# Antibody Fv substitutions against an Actinomycetes acetyltransferase

The target was an acetyltransferase from Actinomycetes, possibly a single domain of it.

Target sequence: MAEKSWQLRQDDRLVGTLTLEEIDMFWSDCRFEPAPAWDDLRPLFAASRDAWVRGDEEAALAADEAIHAEGLILVPDEGGDPITDFLIRINGETARFRH

Starting Fv, numbered sequentially along the heavy (H:) and light (L:) chains: VH: EVQLVQSGAEVKKPGSSVKVSCKASGGTFSSDYVSWVRQAPGQGLEWMGGINPYDGSTNYAQKFQGRVTITADESTSTAYMELSSLRSEDTAVYYCARVQDGENPRTIWGQGTLVTVSS VL: NFMLTQPHSVSESPGKTVTISCTRSSGSIGRSYLYWYQQRPGSAPTTVIYRNTERPSGVPDRFSGSIDSSSNSASLTISGLKTEDEADYYCQSIDDFLKSVVFGGGTKLTVL

Predicted complex (target, then binder):
């Protein structure tokens, strides 16, 4: 099966690339390769992960909303329509998303 | 520790509907996919459908399309499954389940709800 | 659209090792994570393997999962069998194309 990948972008800036490794309950679990623009977003994703890990539901939902508000899109490398409405988690060199 | 607590057993007549609830406590709910799985007496596990409580998006198994409706209420951390036009073949234990996110993810199952359809 | 096929039953003696297979009918077994559940009579299923090979905390290390791409199958291996391991075992995966969950038919493990 061909390796599937996306560019995570904010406006015209490349945040990083996602390469599909596994499907888990409709999540696409990916290898994440950051680009320089990722540094601007890293603290937001770290806050999201920390809230989820400690079970702080209110903070976790707020962090997910904040990430969604950043206007991120996933552009398929093989072509096709960008994905614009999705949940995404990024931790180090791994990411997962769901739409 | 996350727990899924389901509503109690029901006895229903053919042609009626049943709505089973599944309440999450002790963890996060709204980003984790919630599945509904049933098991008829002596049979295996059968997936019916599921919902992402964050955006309300649903997926239904083709067999149940048109008869099952799955919803979620984030404010109460509760998911619901409603099955209509009940038949005797719908007698089963109905489970809700979700994958717990974290360092040691695993599927957490509700205790099950027996629905008996008496003809 | 794919099926997961398990043997209907397996049996083995205490202290021995048993392997339960789960074969995917179409598409690669490695495309989606594979879970294994244990279900004792009258109880809800519990996870014994997640993400192909991982054990949740509290599951003994004598439970192990593996994937074999050449046979397009997954395996649950239980070593040092105990009478408490007598249960039904289900594998589960995801059909990402149809956006559906697929369970294997289940395997009854008898420990004699």
């Amino acid at each position: 099966m061909a390796e599937k990948s996306w560019q995570l972008r904010q406006d015209d800036r490349l945040v990083g690339t996602l390469t599909l490794e596994e499907i888990d309950m409709f999540w696409s679990d990916c290898r994440f390769e950051p680009a320089p623009a990722w540094d601007d977003l890293r603290p937001l994703f770290a806050a999201s992960r920390d809230a989820w890990v400690r079970g702080d539901e209110e903070a976790a939902l707020a962090a997910d909303e904040a990430i969604h508000a950043e206007g991120l899109i996933l552009v398929p490398d093989e072509g096709g329509d960008p994905i614009t409405d999705f949940l995404i988690r990024i931790n180090g060199e791994t990411a997962r998303f769901r739409h | 520790e996350v727990q899924l607590v389901q509503s109690g057993a029901e006895v229903k007549k053919p042609g009626s509907s049943v709505k089973v609830s599944c309440k999450a406590s002790g963890g996060t709910f709204s980003s984790d996919y919630v599945s509904w799985v049933r098991q008829a007496p002596g049979q295996g596990l059968e997936w019916m459908g599921g919902i992402n409580p964050y955006d309300g998006s649903t997926n239904y198994a083709q067999k149940f399309q048109g008869r099952v409706t799955i919803t979620a209420d984030e404010s109460t951390s509760t998911a619901y499954m409603e099955l209509s036009s009940l038949r005797s073949e719908d007698t089963a234990v109905y489970y809700c389940a979700r994958v717990q996110d974290g360092e040691n993810p695993r599927t957490i199952w509700g205790q099950g709800t027996l629905v008996t359809v008496s003809s | 659209n794919f099926m997961l096929t398990q043997p209907h039953s397996v049996s083995e003696s205490p202290g021995k090792t048993v392997t339960i297979s789960c074969t995917r009918s179409s598409g690669s077994i490695g495309r989606s994570y594979l879970y294994w559940y244990q279900q004792r009579p009258g109880s809800a299923p519990t996870t014994v393997i997640y993400r192909n090979t991982e054990r949740p905390s509290g599951v003994p290390d004598r439970f192990s999962g593996s994937i074999d791409s050449s046979s397009n199958s997954a395996s649950l291996t239980i070593s040092g069998l105990k009478t408490e391991d007598e249960a039904d075992y289900y594998c589960q995966s995801i059909d990402d194309f149809l956006k559906s969950v697929v369970f294997g038919g289940g395997t009854k493990l008898t420990v004699l």

All structures and binding outcomes were computed predictions, not measurements.

## H:V99H/L:S100V

The predicted verdict on H:V99H/L:S100V was improved binding over the starting design, which could not be placed reliably on the target. In the mutant, H:His99 in CDR-H3 rested against target Met25, while L:Val100 in CDR-L3 only grazed target Phe26. With no earlier pose for comparison and both substitutions made together, neither could be credited. This mutant became the template, the best design so far and the basis for further substitutions.

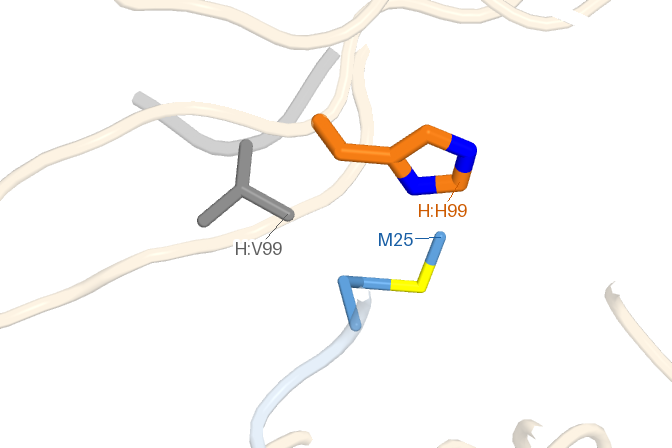
H:V99H beside target Met25, with the old side chain gray, the new one orange and target residues blue. Each close-up shows one of several predicted models, with close polar atoms joined by dashes; the discussion ignores those that don't recur across predictions.

## L:S32I/L:R51W

Modelled binding strength for L:S32I/L:R51W seemed level with the template, which was kept. In CDR-L1, L:Ile32 lay against target Ile23, as the serine had. In CDR-L2, L:Arg51 had formed salt bridges with target Asp24 and Asp29 while sitting near target Arg96; tryptophan offered a hydrogen bond to Asp24 instead. Relief of repulsion between the arginines may have offset the lost attraction.

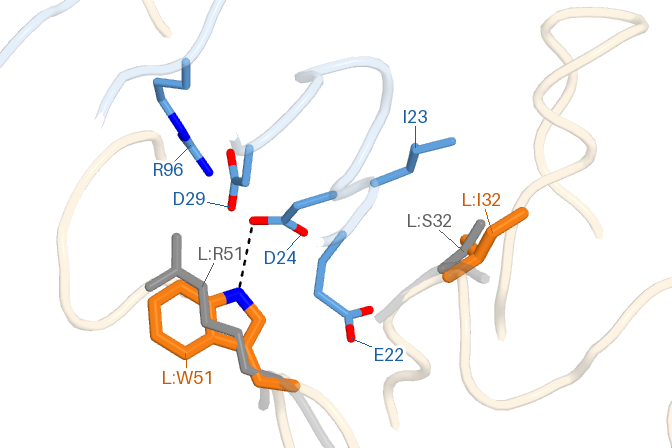
L:R51W and L:S32I with target Glu22, Ile23, Asp24, Asp29 and Arg96.

## H:Y54F/H:E103P

With H:Y54F/H:E103P in place, the Fv was expected to bind about as well as before, and neither substitution was retained. Removing the hydroxyl of H:Tyr54 in CDR-H2 preserved contact with target Leu87 but not Leu61 or Asp64. In CDR-H3, proline gave up the salt bridge from H:Glu103 to target Arg49 and found no stable partner. A new backbone hydrogen bond between H:Asp32 and target Arg98 perhaps provided some compensation.

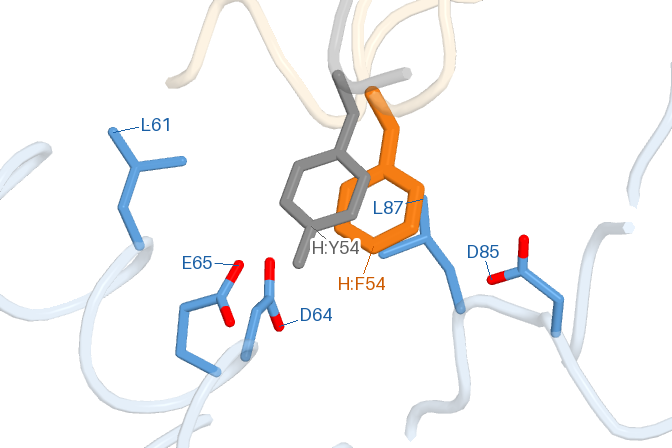
H:Y54F with target Leu61, Asp64, Glu65, Asp85 and Leu87.

## H:F29L/L:R51E

According to the prediction, H:F29L/L:R51E bound far worse than the template, and it was discarded. No reliable pose remained. H:Phe29 in CDR-H1 had only brushed target Glu57, whereas L:Arg51 had paired with target Asp24 and Asp29. Glutamate facing those carboxylates would probably be repelled, although losing the phenylalanine could also have disturbed the shape of CDR-H1.

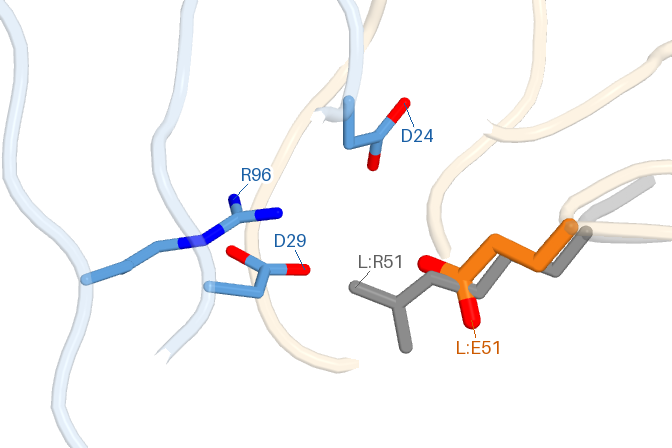
L:R51E with target Asp24, Asp29 and Arg96.

## H:S31T/L:I94V

For H:S31T/L:I94V, the computed verdict was improved binding, and both substitutions entered the template. H:Thr31 in CDR-H1 kept the serine's contact with target Trp52 and its backbone hydrogen bond to Arg98, and also reached Leu87. L:Val94 in CDR-L3 covered target Met25 and Phe26, as isoleucine had. Threonine's extra methyl group or valine's smaller bulk may have improved the fit, even though H:Ser30 lost hold of target Glu57 and Leu61.

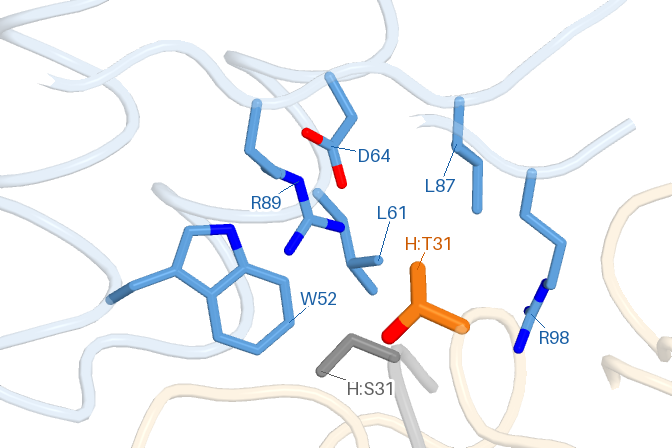
H:S31T among target Trp52, Leu61, Asp64, Leu87, Arg89 and Arg98.

## L:Y33A

Predicted binding strength for L:Y33A was higher than for the template, so the alanine was carried forward. This CDR-L1 position still touched target Glu22 and Asp24 and kept its main-chain hydrogen bond with Ile23. The gains lay nearby: L:Tyr35 now met target Asp24 and Met25, and L:Asn52 hydrogen-bonded to target Glu22. Removing the ring apparently let neighbouring residues settle against this strand.

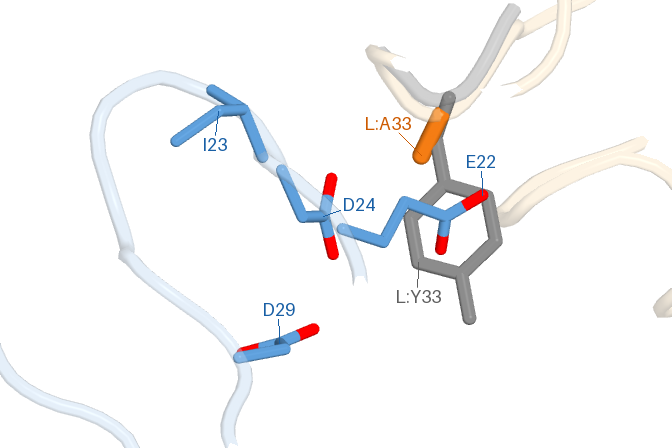
L:Y33A with target Glu22, Ile23, Asp24 and Asp29.

## H:T31E/L:A33K

Carrying H:T31E/L:A33K, the modelled Fv plausibly bound the same, and the template stood. H:Glu31 gained a salt bridge to target Arg89 and contact with Leu61, but also lay against the like-charged Asp64. L:Lys33 added a salt bridge to target Glu22, while L:Tyr35 lost contact with target Asp24. Repulsion and the cost of stripping water from charged groups may have cancelled the new attractions.

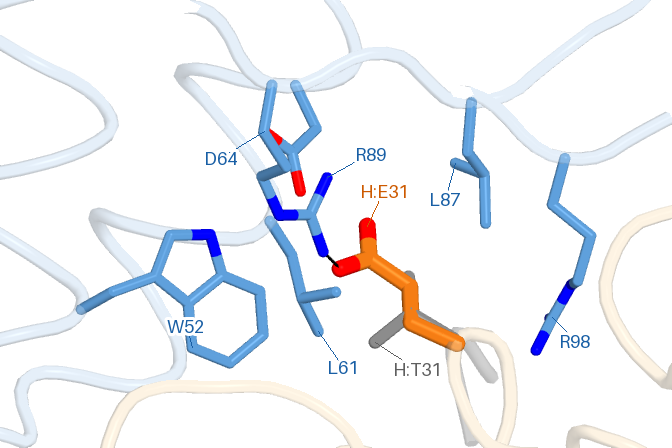
H:T31E among target Trp52, Leu61, Asp64, Leu87, Arg89 and Arg98.

## H:D101R/L:V94I

The prediction had H:D101R/L:V94I binding far worse than the template, and the pair was dropped. H:Asp101 in CDR-H3 had formed salt bridges with target Arg89 and Arg96. Arginine paired instead with target Asp24 and Asp29, yet stayed close to the positive Arg96, and CDR-H1 lost its backbone hydrogen bonds to target Arg98. The restored L:Ile94 added contact with target Ile23. The charge reversal may have displaced the heavy chain, but its effect was not isolated.

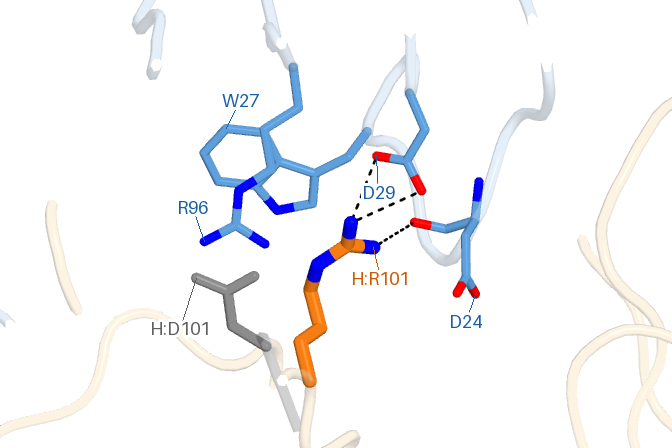
H:D101R with target Asp24, Trp27, Asp29 and Arg96, the old binder overlaid on the new pose.

## H:T28A/H:D101S

The verdict on H:T28A/H:D101S was unchanged predicted binding, leaving the template as it was. In CDR-H1, H:Ala28 still touched target Trp52 but lost threonine's reach to Glu57 and Leu61. H:Ser101 stayed against target Trp27, left Trp52, and exchanged the salt bridges to Arg89 and Arg96 for backbone hydrogen bonds. A negative charge therefore appeared dispensable at this position.

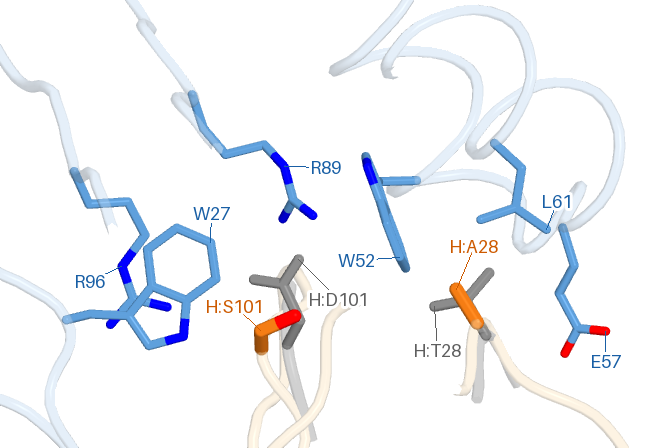
H:D101S and H:T28A with target Trp27, Trp52, Glu57, Leu61, Arg89 and Arg96.

## H:D101S/H:P105R

Computed binding strength for H:D101S/H:P105R exceeded that of the template, which this mutant replaced. H:Pro105 in CDR-H3 had scarcely reached target Asp24; arginine formed salt bridges with Asp24 and Asp29, despite the nearby Arg96. L:Arg51 meanwhile gave up its bridge to target Asp24. H:Ser101 again lost the aspartate's ion pairs, holding target Trp27 by packing and Arg96 by a backbone hydrogen bond. The earlier neutral mutant containing this serine pointed toward H:Arg105 as the useful change, without proving it.

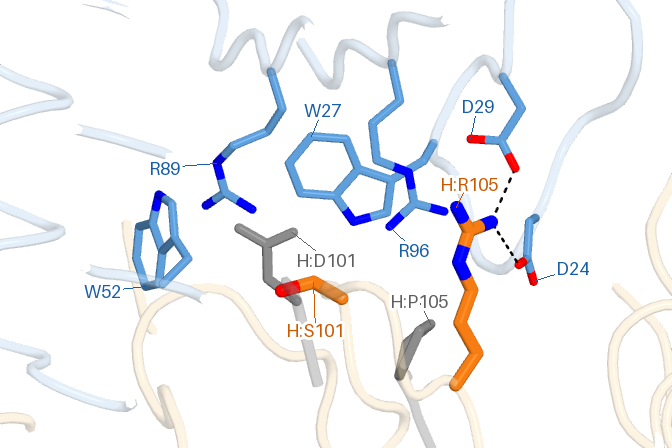
H:D101S and H:P105R with target Asp24, Trp27, Asp29, Trp52, Arg89 and Arg96.

## H:H99L/L:V94F

With H:H99L/L:V94F in place, the Fv was expected to bind far worse, and neither substitution was kept. H:Leu99 still met target Met25, and L:Phe94 added target Ile23 to the valine's Met25 and Phe26 contacts. Farther away, H:Thr31 parted from target Trp52 and H:Tyr54 from target Leu61. Either the bulky ring or the loss of the polar histidine may have shifted how the Fv sat.

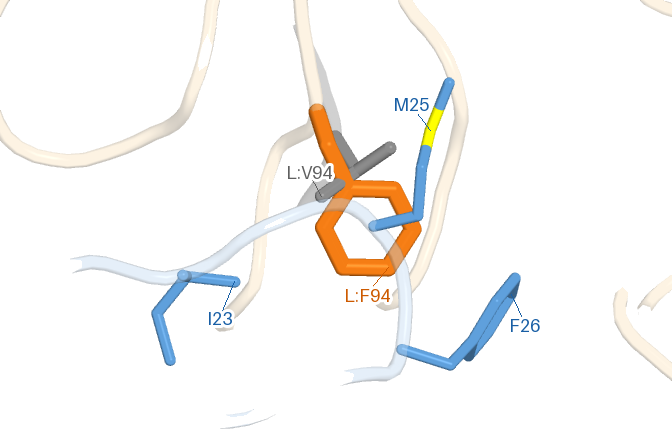
L:V94F with target Ile23, Met25 and Phe26.

## L:G30K/L:R31Y

According to the prediction, L:G30K/L:R31Y bound no differently from the template, which stayed. In CDR-L1, L:Lys30 remained as marginal to target Glu21 and Glu22 as glycine had been, forming no salt bridge. L:Tyr31 kept the main-chain hydrogen bond with target Ile23 and added packing against it. Because that bond needs no particular side chain, it may explain the position's tolerance.

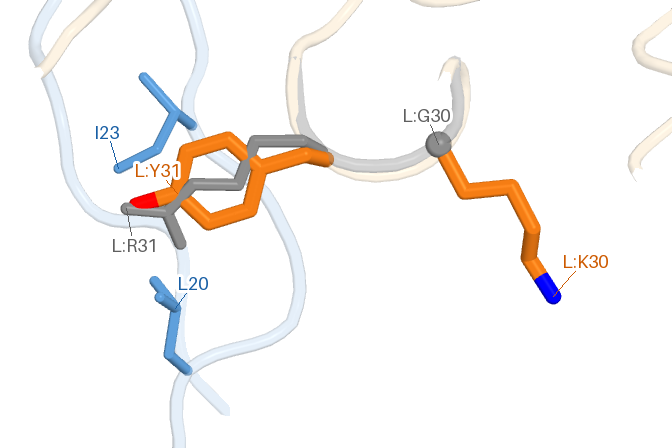
L:R31Y and L:G30K with target Leu20 and Ile23.

## H:Y54F/L:S32T

The modelled verdict on H:Y54F/L:S32T was unchanged binding, and the pair was not adopted. H:Phe54 again held target Leu87 and lost Leu61, while H:Ser30 lost its hydrogen bonds to target Glu57. L:Thr32 settled against target Ile23, which serine had only skimmed in this template. A little extra nonpolar contact may have balanced the heavy-chain losses.

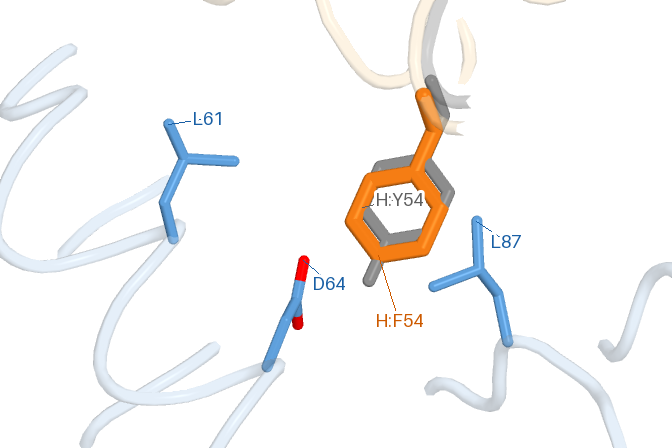
H:Y54F with target Leu61, Asp64 and Leu87.

## H:D55F

Predicted binding strength for H:D55F seemed level with the template, so the aspartate stayed. H:Asp55 in CDR-H2 had no consistent partner, whereas phenylalanine lay against target Phe86, Leu87, Arg98 and His99. However, H:Thr31 and H:Asn52 lost their hydrogen bonds to target Arg98. The ring seemingly gained packing at the expense of polar contacts.

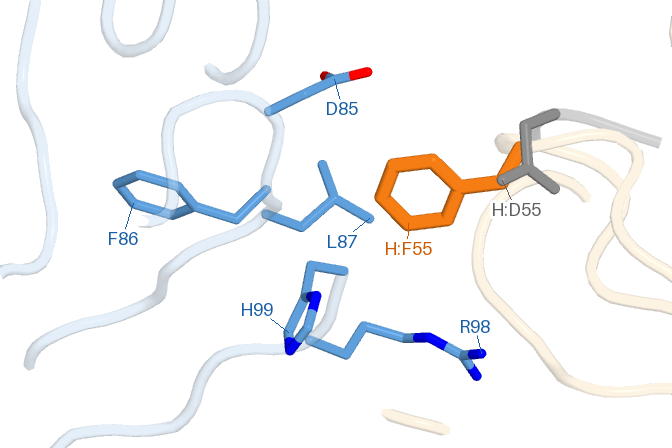
H:D55F with target Asp85, Phe86, Leu87, Arg98 and His99.

## H:H99V/L:A33Y

With the reversions H:H99V/L:A33Y, the Fv was predicted to bind far worse, and the template was retained. H:Val99 still touched target Met25, and L:Tyr33 kept the alanine's contacts with target Glu22, Ile23 and Asp24, so local contacts did not explain the drop. Elsewhere, H:Ser30 lost target Glu57 and H:Thr31 lost target Trp52. The result agreed with the earlier benefit of L:Y33A but left the histidine's share unresolved.

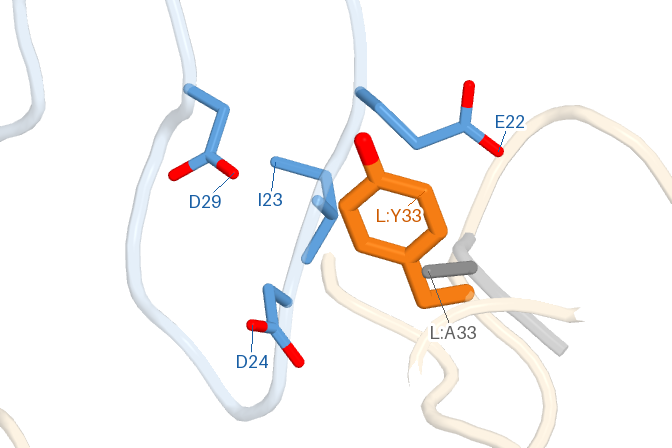
L:A33Y with target Glu22, Ile23, Asp24 and Asp29.

## H:D55F/H:E103P

In the prediction, H:D55F/H:E103P bound better than the template and took its place. H:Phe55 spread over target Asp85, Phe86, Leu87, Arg98 and His99, a surface the aspartate had left unused. H:Pro103 traded the salt bridge with target Arg49 for packing against Trp52, and H:Tyr54 gained a hydrogen bond to target His68. Since H:D55F alone had been neutral on the same template, adding proline made the difference. It had brought no gain alongside H:Y54F, so its benefit probably depended on context.

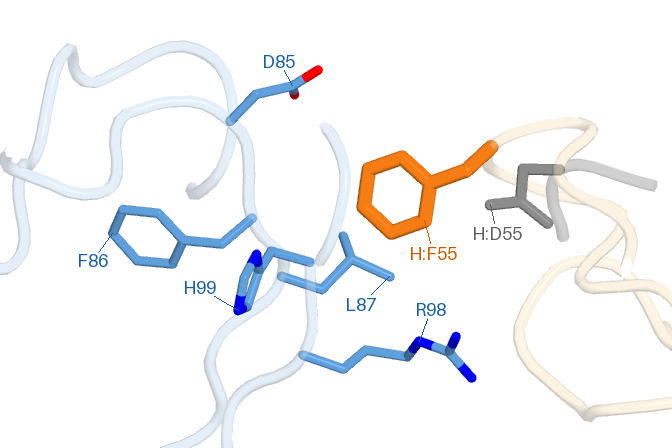
H:D55F beside target Asp85, Phe86, Leu87, Arg98 and His99.

## H:T28V/L:S32V

The computed verdict on H:T28V/L:S32V was improved binding, and both valines were kept. H:Thr28 had touched only target Glu57 in this template, while valine also reached Trp52 and Leu61. L:Val32 turned a glancing contact with target Ile23 into steady packing, and L:Arg51 gained a salt bridge to target Glu22. Both substitutions replaced a hydroxyl with nonpolar surface beside hydrophobic residues, a plausible source of the gain, though their shares were not separated.

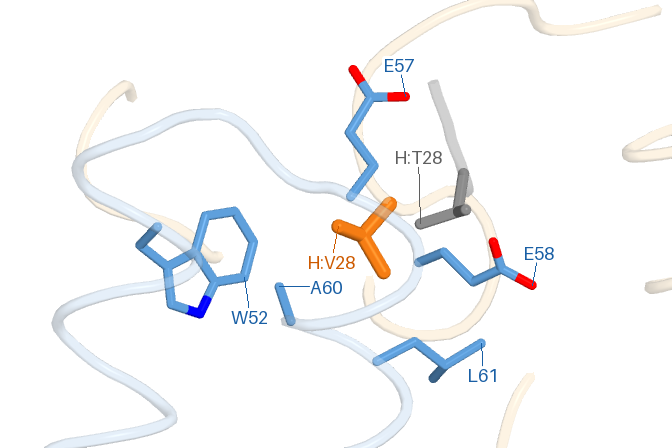
H:T28V with target Trp52, Glu57, Glu58, Ala60 and Leu61.

## The final design and what the target favored

The best design overall carried H:T28V/H:S31T/H:D55F/H:V99H/H:D101S/H:E103P/H:P105R and L:S32V/L:Y33A/L:I94V/L:S100V. It was predicted to bind far better than the starting Fv, through a confidently modelled interface.

Final sequence: VH: EVQLVQSGAEVKKPGSSVKVSCKASGGVFSTDYVSWVRQAPGQGLEWMGGINPYFGSTNYAQKFQGRVTITADESTSTAYMELSSLRSEDTAVYYCARHQSGPNRRTIWGQGTLVTVSS VL: NFMLTQPHSVSESPGKTVTISCTRSSGSIGRVALYWYQQRPGSAPTTVIYRNTERPSGVPDRFSGSIDSSSNSASLTISGLKTEDEADYYCQSVDDFLKVVVFGGGTKLTVL

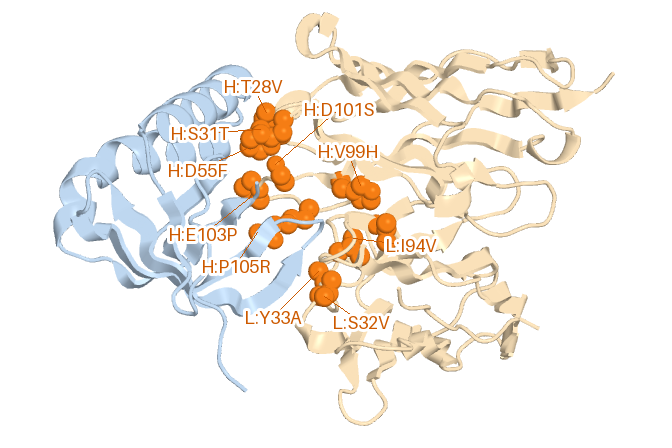
The whole final complex, with the target pale blue, the binder pale orange and side chains that differ from the start as orange spheres.

Along target Glu22 to Asp24, the predictions favored main-chain pairing of L:Arg31 and L:Ala33 with target Ile23, supported by compact nonpolar side chains at L:Val32 and L:Ala33. The target's acidic residues here suited positive partners, with H:Arg105 bridging Asp24 and Asp29 and L:Arg51 bridging Glu22. Target Met25 and Phe26 anchored a packed cluster that included H:Tyr33, H:His99, L:Tyr35 and the modestly sized L:Val94.

On the target's helices, the predictions favored compact nonpolar residues, with H:Val28 against Trp52 and Leu61 and H:Pro103 against Trp52. Target Leu87 was covered by H:Thr31 and the aromatic H:Tyr54 and H:Phe55, the last giving a gain only together with the proline. Near target Arg89 and Arg96, a small neutral or acidic residue, H:Ser101 or H:Asp101, was accommodated.

The mutants with the largest predicted losses contained a charge reversal (L:R51E or H:D101R), or combined loss of H:His99 with an aromatic ring in place of L:Ala33 or L:Val94. All were double mutants, so the individual causes remained inferences. Extra salt bridges or packing often brought no benefit when other contacts gave way, and the predictions generally favored matched charges and little bulk where the backbones met.